The target was an SCP2 domain-containing protein.

Target sequence: MMGVFKDADQVYELIGGLFHELAENQVVVEKVAASGLLIRFAYTEPESEIWLDAREKDPNNVVIITGPAPDLTPEVEMSMKADIAHNFWLGNVNLMVALTRKQITAKGPIPKTMKLLPVIKPAYAMYRNMLAERGLSDMITKK

Starting minibinder sequence: SSAEFARLIARIPDPDLRHRVHIMFQFYPGMQVDNPDLMDRLIRILAKANRKIAAAGGDASAEEAVEEEMLDELEEVGNEAQELWEEQLDEQQ

Folding the sequences together gives this model.
């Protein structure tokens, strides 16, 4: 079966779009900023990457980068197929299972990364709503 | 305990699986701090897998089957942990 995303631009439009919505949500962005993390989300099939830069610890300065950032070194790196990322934001992926079954690879200070866990569940609804609003309800699948 | 986890994880023969289980346990405290029932179940799953791997006597097919059973059991605990974590978030909202 071919992957969910047509190309890297669609990954940036949809998952990058979700990250922008999270950065604009006042409650969520305060938690993201408090993490102080520089995170690289590295995807394959299609090859793509999205960066979340919260190092300023300032809710007004959380930066989303779509595409390569060769001058940056991530503090945390999360690697997975783009379809796994899509299903994760739909709420279809158990993180503990994905880590042990190698669907998701994580590098970096995991206890520090836990500061971002509270934003994951609200994001499920935001991602599903975004897909529906864009006429992409066929991408809203269940496990 | 932390030391018991490290000892059990160290006995997993496949280094890639050992690393992945180690990473998974680093995520667990963030999701379910102070849930000793889930912690005990994780310990028991690892201990059972290690006993079965030892009983396999180096048979790669038998070790692979034990590892697959272990992953299925970890999935059940992970699903419960995630549900409890999501309930905590709903209560905070």
């Amino acid at each position: 079966m071919m992957g969910v995303f047509k190309d890297a631009d669609q990954v940036y439009e949809l998952i990058g779009g979700l990250f922008h919505e999270l950065a604009e949500n006042q409650v969520v962005v305060e938690k993201v900023a408090a993490s102080g993390l520089l995170i690289r989300f590295a995807y394959t099939e299609p090859e793509s990457e999205i960066w979340l830069d919260a190092r300023e610890k300032d809710p007004n300065n959380v930066v989303i980068i779509t595409g390569p950032a060769p001058d940056l070194t991530p503090e945390v790196e999360m690697s997975m197929k783009a379809d796994i990322a899509h299903n994760f934001w739909l709420g279809n992926v158990n993180l503990m299972v994905a880590l042990t079954r190698k669907q998701i690879t994580a590098k970096g200070p995991i206890p520090k990364t836990m500061k971002l866990l509270p934003v994951i569940k609200p994001a499920y609804a935001m991602y599903r709503n975004m897909l529906a609003e864009r006429g992409l309800s066929d991408m809203i699948t269940k496990k | 305990s932390s030391a018991e986890f490290a000892r059990l994880i160290a006995r997993i023969p496949d280094p890639d699986l050992r690393h992945r289980v180690h990473i998974m346990f680093q995520f667990y405290p963030g999701m379910q701090v102070d849930n000793p029932d889930l912690m005990d179940r994780l310990i028991r799953i690892l201990a059972k897998a290690n006993r079965k791997i030892a009983a396999a006597g180096g048979d790669a097919s038998a070790e692979e089957a034990v590892e697959e059973e272990m992953l299925d059991e970890l999935e059940e605990v992970g699903n419960e942990a995630q549900e409890l974590w999501e309930e905590q978030l709903d209560e905070q909202q």

All structures and binding effects here came from computation, not experiment.

## Mutant 1: Tyr28

We begin with asparagine in place of the binder's Tyr28, which lay in helix 2 against the target's Met96. This mutant was predicted to bind far worse. No reliable complex emerged; a short, polar amide was probably poor cover for a greasy methionine.

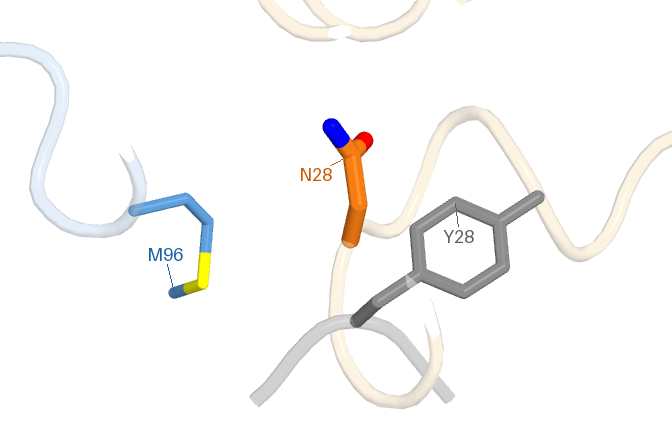
Asparagine in place of Tyr28, with the old side chain gray, the new one orange and target Met96 blue. Here and below, any dashes link polar atoms that lie close in one sampled model; the description keeps to bonds found in a majority of the models.

## Mutant 2: Glu68, Asn79, Glu86

Next, helix 4 took glutamine in place of Glu68, tyrosine in place of Asn79 and aspartate in place of Glu86. The originals made polar contacts with target Arg101, Asn94 and Lys121, respectively. Together, the edits were computed to be strongly unfavorable. The binder's placement became uncertain, and no single edit could be blamed.

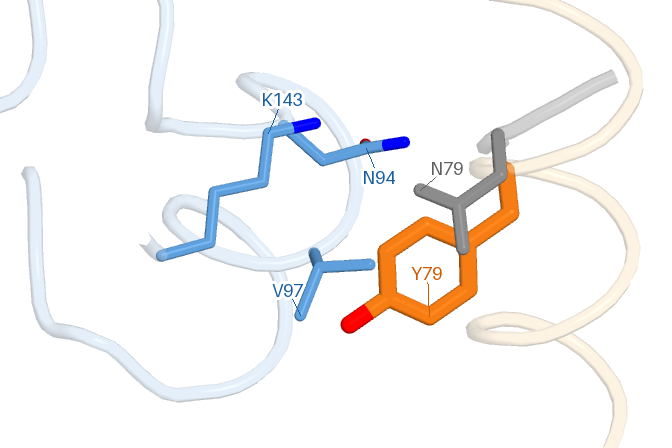
Tyrosine in place of Asn79, with target Asn94, Val97 and Lys143.

## Mutant 3: Gly30, Glu68, Leu71

Here we had tryptophan in place of both Gly30 and Glu68, and proline in place of Leu71. On the target, the glycine had grazed Met114 and Leu117, the glutamate had paired with Arg101, and the leucine had touched Thr100. The combination was predicted to destabilize the complex severely. No dependable structure resulted; proline may have disrupted helix 4, or the tryptophans may have caused crowding.

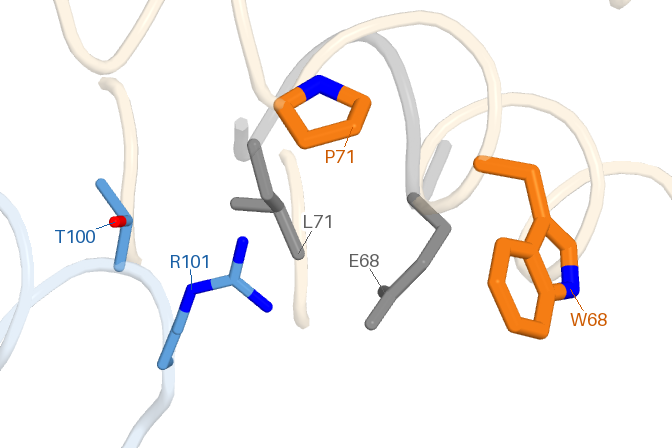
Proline in place of Leu71 and tryptophan in place of Glu68, overlaid on the earlier pose beside target Thr100 and Arg101.

## Mutant 4: Glu75, Asp90

This mutant carried methionine in place of Glu75, which touched target Val97, and glutamine in place of Asp90, which formed a salt bridge with target Lys121. Binding was predicted to be much worse. The binder could not be placed confidently, perhaps because it had lost two acids facing a positively charged surface.

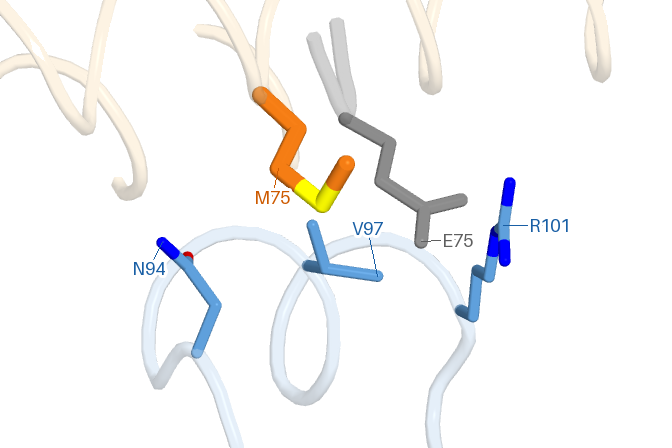
Methionine in place of Glu75, with target Asn94, Val97 and Arg101.

## Mutant 5: Met24

Then came alanine in place of Met24, which rested on target Met96 and Thr100. The edit was predicted to improve binding and was carried forward. Alanine touched target Met96 and Leu99, and the binder's Phe25 also reached Met96, suggesting that less bulk let helix 2 settle more comfortably.

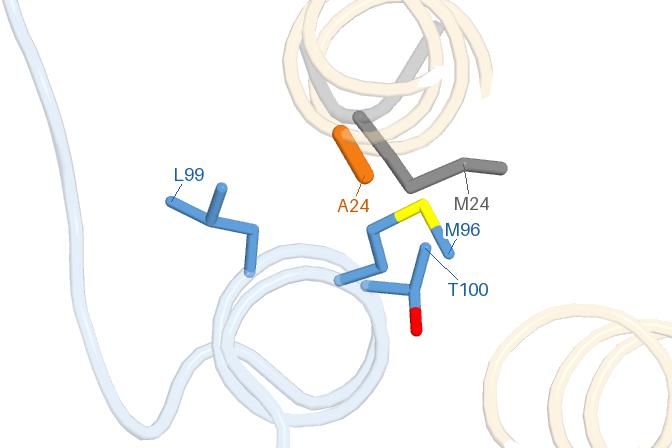
Alanine in place of Met24, with target Met96, Leu99 and Thr100.

## Mutant 6: Glu75

Now consider isoleucine in place of Glu75. In the best design so far, this glutamate both touched target Val97 and formed a salt bridge with Arg101. The edit was computed to be highly unfavorable, leaving no trustworthy arrangement. Losing the charge was a likely cause, and isoleucine's branching also suits helices less well.

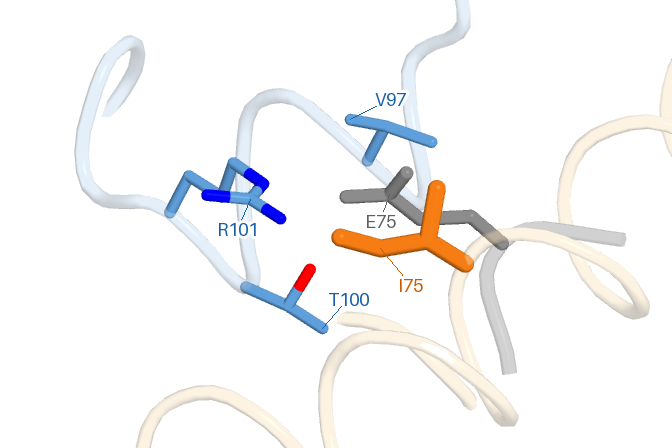
Isoleucine in place of Glu75, with target Val97, Thr100 and Arg101.

## Mutant 7: Gly78

One turn along helix 4 came phenylalanine in place of Gly78, which had a backbone hydrogen bond with target Asn94. This mutant was predicted to bind far better and became the best design so far. The bond survived, and the ring covered target Met96 and Val97, although binder Phe25 lost touch with Met96. The ring probably filled hydrophobic space that glycine had left empty.

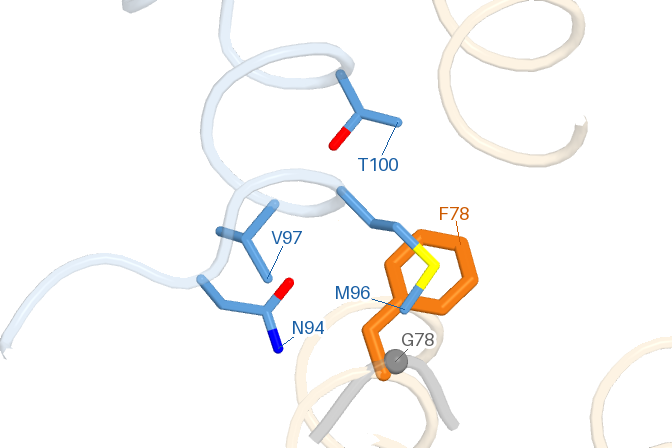
Phenylalanine in place of Gly78, with target Asn94, Met96, Val97 and Thr100.

## Mutant 8: Ile23, Ala47, Glu86

Three edits arrived together: valine in place of Ile23, which touched target Leu99 and Ile110; glycine in place of Ala47, which had no lasting target contact; and tyrosine in place of Glu86, which met target Lys121. They were predicted to stabilize the complex, and all were kept.

Valine retained Leu99, while glycine stayed off the interface. Tyrosine held on to Lys121 and added packing and a hydrogen bond with target Tyr124. That plausibly helped, although this mutant did not isolate it.

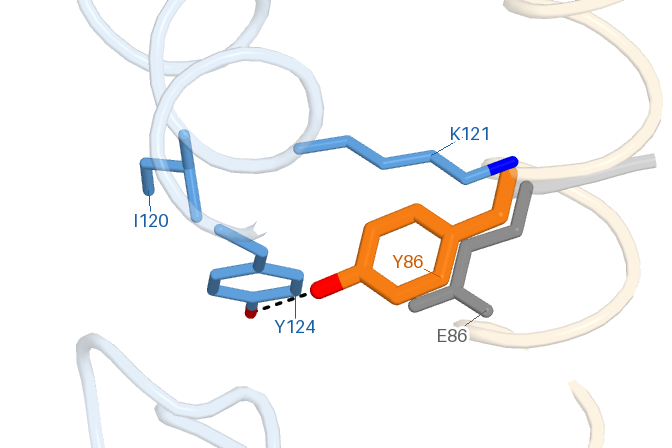
Tyrosine in place of Glu86, with target Ile120, Lys121 and Tyr124.

## Mutant 9: Tyr28, Leu71, Leu89

Next we had phenylalanine in place of both Tyr28 and Leu71, which contacted target Met96 and Arg101, respectively, plus tryptophan in place of Leu89, which brushed target Lys121. The set was predicted to impair binding greatly.

Phe71 met target Thr100 and Arg101, and Trp89 met Lys121 and Pro122. However, Phe28 scarcely reached Met96, and binder Ala24 lost target Leu99. Looser packing along helix 2 may have outweighed the gains.

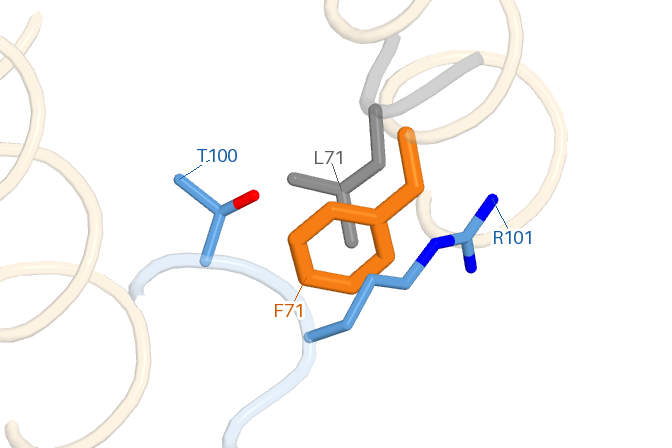
Phenylalanine in place of Leu71, with target Thr100 and Arg101.

## Mutant 10: Ile53

Helix 3 received leucine in place of Ile53, which had no persistent target contact. Predicted binding was essentially unchanged, and the edit was not kept. Leucine also stayed clear of the target, so this similar side chain presumably altered little.

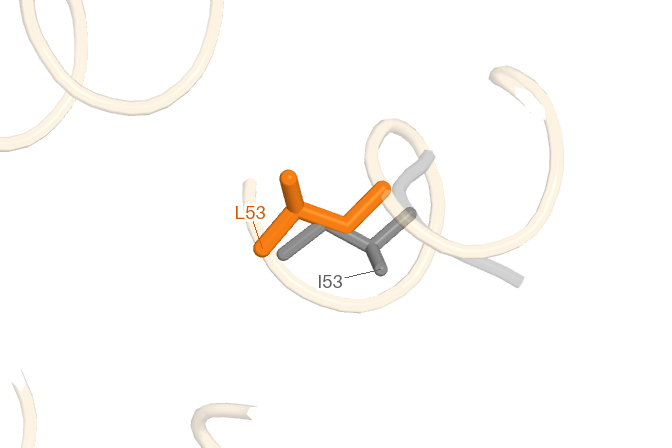
Leucine in place of Ile53, with no target residue close enough to show.

## Mutant 11: Glu75, Phe78

This mutant had tyrosine in place of Glu75, the partner of target Val97 and Arg101, and tryptophan in place of Phe78, which engaged target Asn94, Met96 and Val97. It was predicted to bind far worse.

Tryptophan kept the same partners, and tyrosine added target Thr100 and a hydrogen bond to Arg101. Yet the arginine lost its salt bridges to binder positions 68, 72 and 75, and binder Arg20 neared the similarly charged target Lys102. Poorer charge pairing was a plausible explanation, though either edit could have contributed.

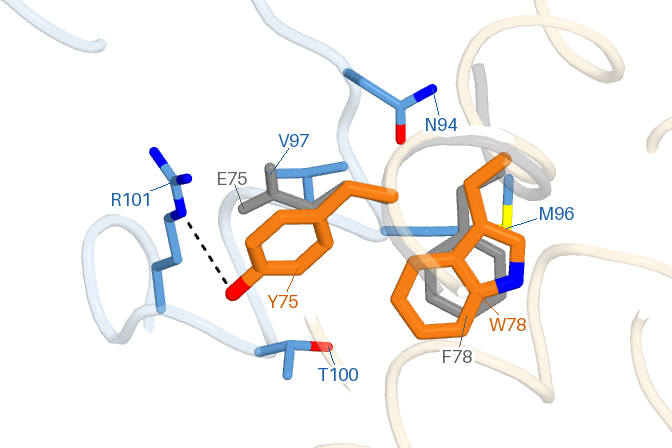
Tryptophan in place of Phe78 and tyrosine in place of Glu75, with target Met96, Val97 and Arg101.

## Mutant 12: Arg20

Take glutamine in place of Arg20, which lay against target Thr100 and Lys102 and hydrogen-bonded to the threonine's backbone. The edit was computed to be unfavorable. Glutamine kept only Lys102, although binder Phe78 picked up Thr100. The shorter side chain probably could not reach the backbone.

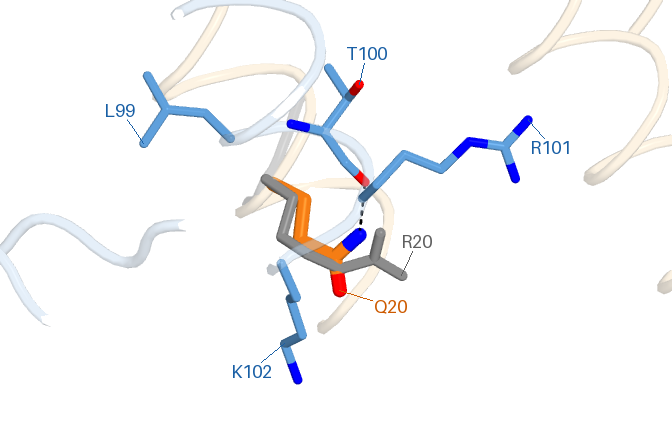
Glutamine in place of Arg20, with target Thr100 and Lys102.

## Mutant 13: Tyr86

Another single edit put aspartate in place of Tyr86, which engaged target Lys121 and Tyr124. This was predicted to destabilize the complex. Aspartate retained only the backbone hydrogen bond with Lys121, and binder Gln82 lost target Asn94. Reach and aromatic surface apparently mattered more here than a negative charge.

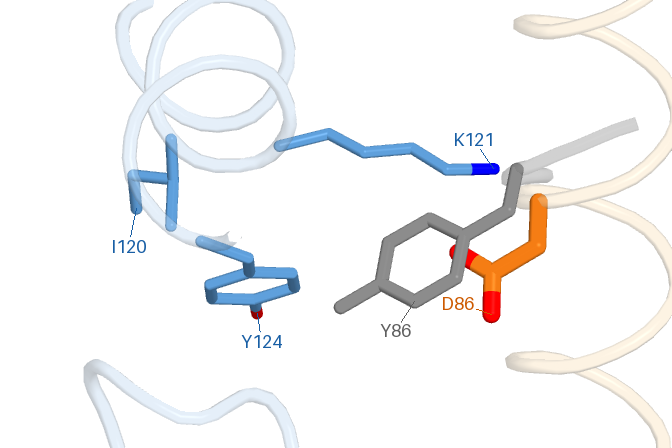
Aspartate in place of Tyr86, with target Ile120, Lys121 and Tyr124.

## Mutant 14: Gln26

Back in helix 2, we had asparagine in place of Gln26, which leaned on target Ile110. The mutant was predicted to bind worse. Asparagine still touched Ile110, so the contacts did not explain the loss.

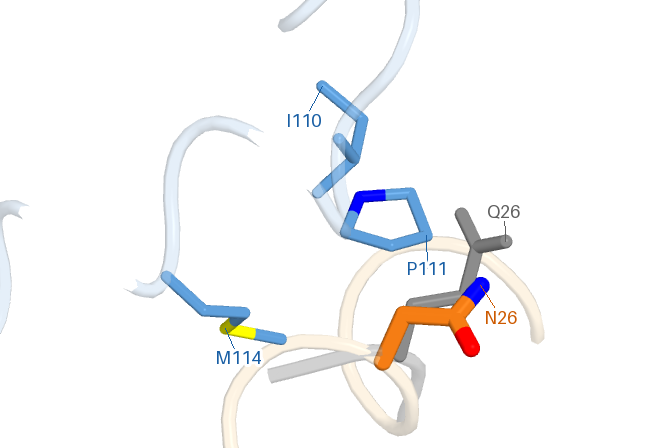
Asparagine in place of Gln26, with target Ile110, Pro111 and Met114.

## Mutant 15: Arg20, Asn79

Glutamate in place of Arg20 came with threonine in place of Asn79. The originals hydrogen-bonded to the target's Thr100 backbone and Asn94, respectively. The pair was predicted to impair binding severely, and no convincing complex emerged. Both bonds may have failed, since glutamate's side chain cannot donate to a backbone carbonyl and threonine has less reach than asparagine.

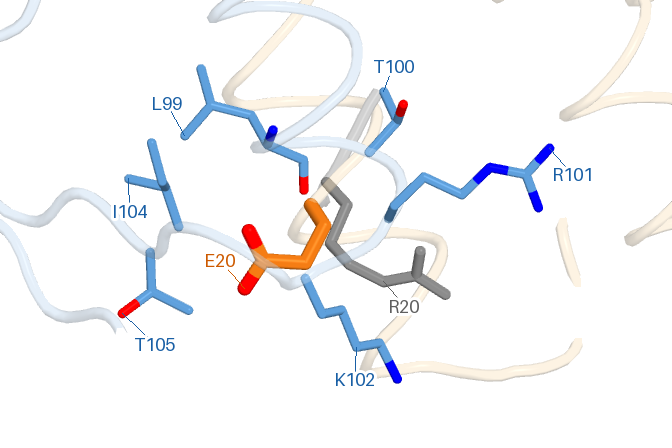
Glutamate in place of Arg20, with target Thr100, Arg101 and Lys102.

## Mutant 16: Ala81, Gln82

Here the edits were tyrosine in place of Ala81, which skimmed target Met96, and asparagine in place of Gln82, which hydrogen-bonded to target Asn94. They were computed to be very unfavorable. Tyrosine settled against Met96, while asparagine touched Asn94 without the bond, and binder Arg20 approached the positive charge of target Lys102. The added bulk may have shifted the binder, but the edits were not tested separately.

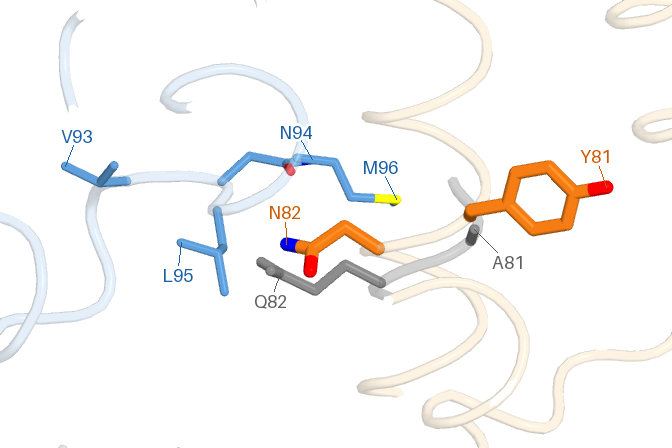
Asparagine in place of Gln82 and tyrosine in place of Ala81, with target Asn94 and Met96.

## Mutant 17: Glu68, Trp85

This mutant combined glutamine in place of Glu68, a salt-bridge partner of target Arg101, with tyrosine in place of Trp85, which rested on target Leu117. It was predicted to bind better, and both edits stayed. Tyrosine kept Leu117, glutamine only grazed Arg101, and binder Gln82 lost its hydrogen bond to target Asn94. These changes offered no clear reason for the gain.

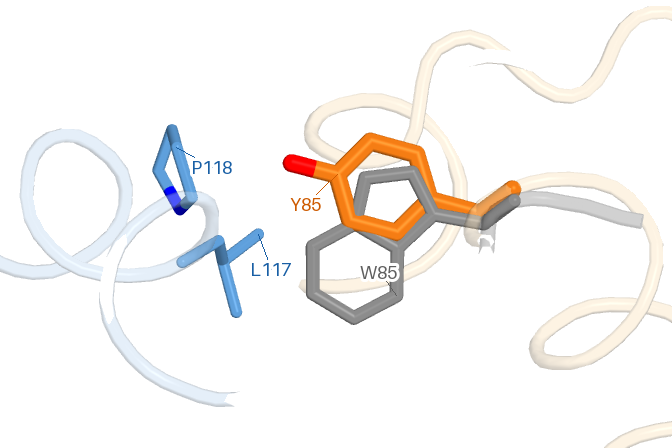
Tyrosine in place of Trp85, with target Leu117 and Pro118.

## What the predictions favored

Mutant 17 was the best overall, predicted to bind far better than the starting design. It carried Val23, Ala24, Gly47, Gln68, Phe78, Tyr85 and Tyr86.

Final sequence: SSAEFARLIARIPDPDLRHRVHVAFQFYPGMQVDNPDLMDRLIRILGKANRKIAAAGGDASAEEAVEQEMLDELEEVFNEAQELYYEQLDEQQ

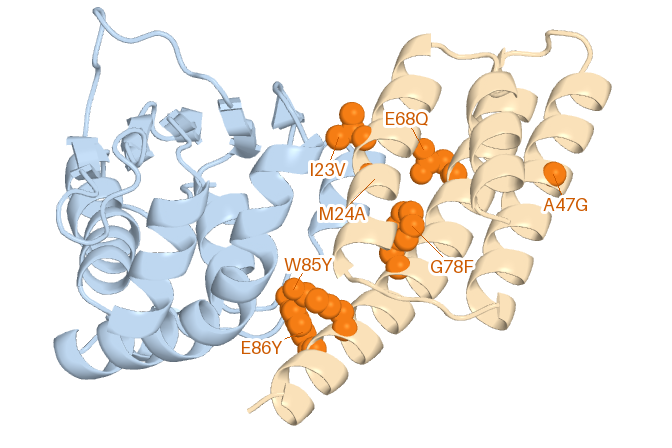
The final complex, with the target pale blue, the binder pale orange and side chains differing from the start as orange spheres.

So what did this target want? The predictions favored well-fitted hydrophobic cover for its Met96, Val97, Leu99, Ile110 and Leu117. In the binder, the clearest gains came from a small side chain at position 24 and phenylalanine at 78, with Val23, Gln26, Phe27, Tyr28, Met31 and Tyr85 completing the surface.

Around that patch, they favored arginine at 20 for the target's Thr100 backbone, glutamate at 75 for its Arg101, and tyrosine at 86 for its Lys121 and Tyr124. The binder also retained salt bridges from Asp16, Asp72 and Asp90, and amides at 79 and 82 facing target Asn94, whereas the acid at 68 proved dispensable alongside Tyr85.

The predictions argued against shortening binder residues 20, 26, 28 or 86, removing the charge at 75 and, less certainly, putting proline in helix 4. Extra bulk was no general remedy: several mutants with new rings gained contacts yet were predicted to bind far worse.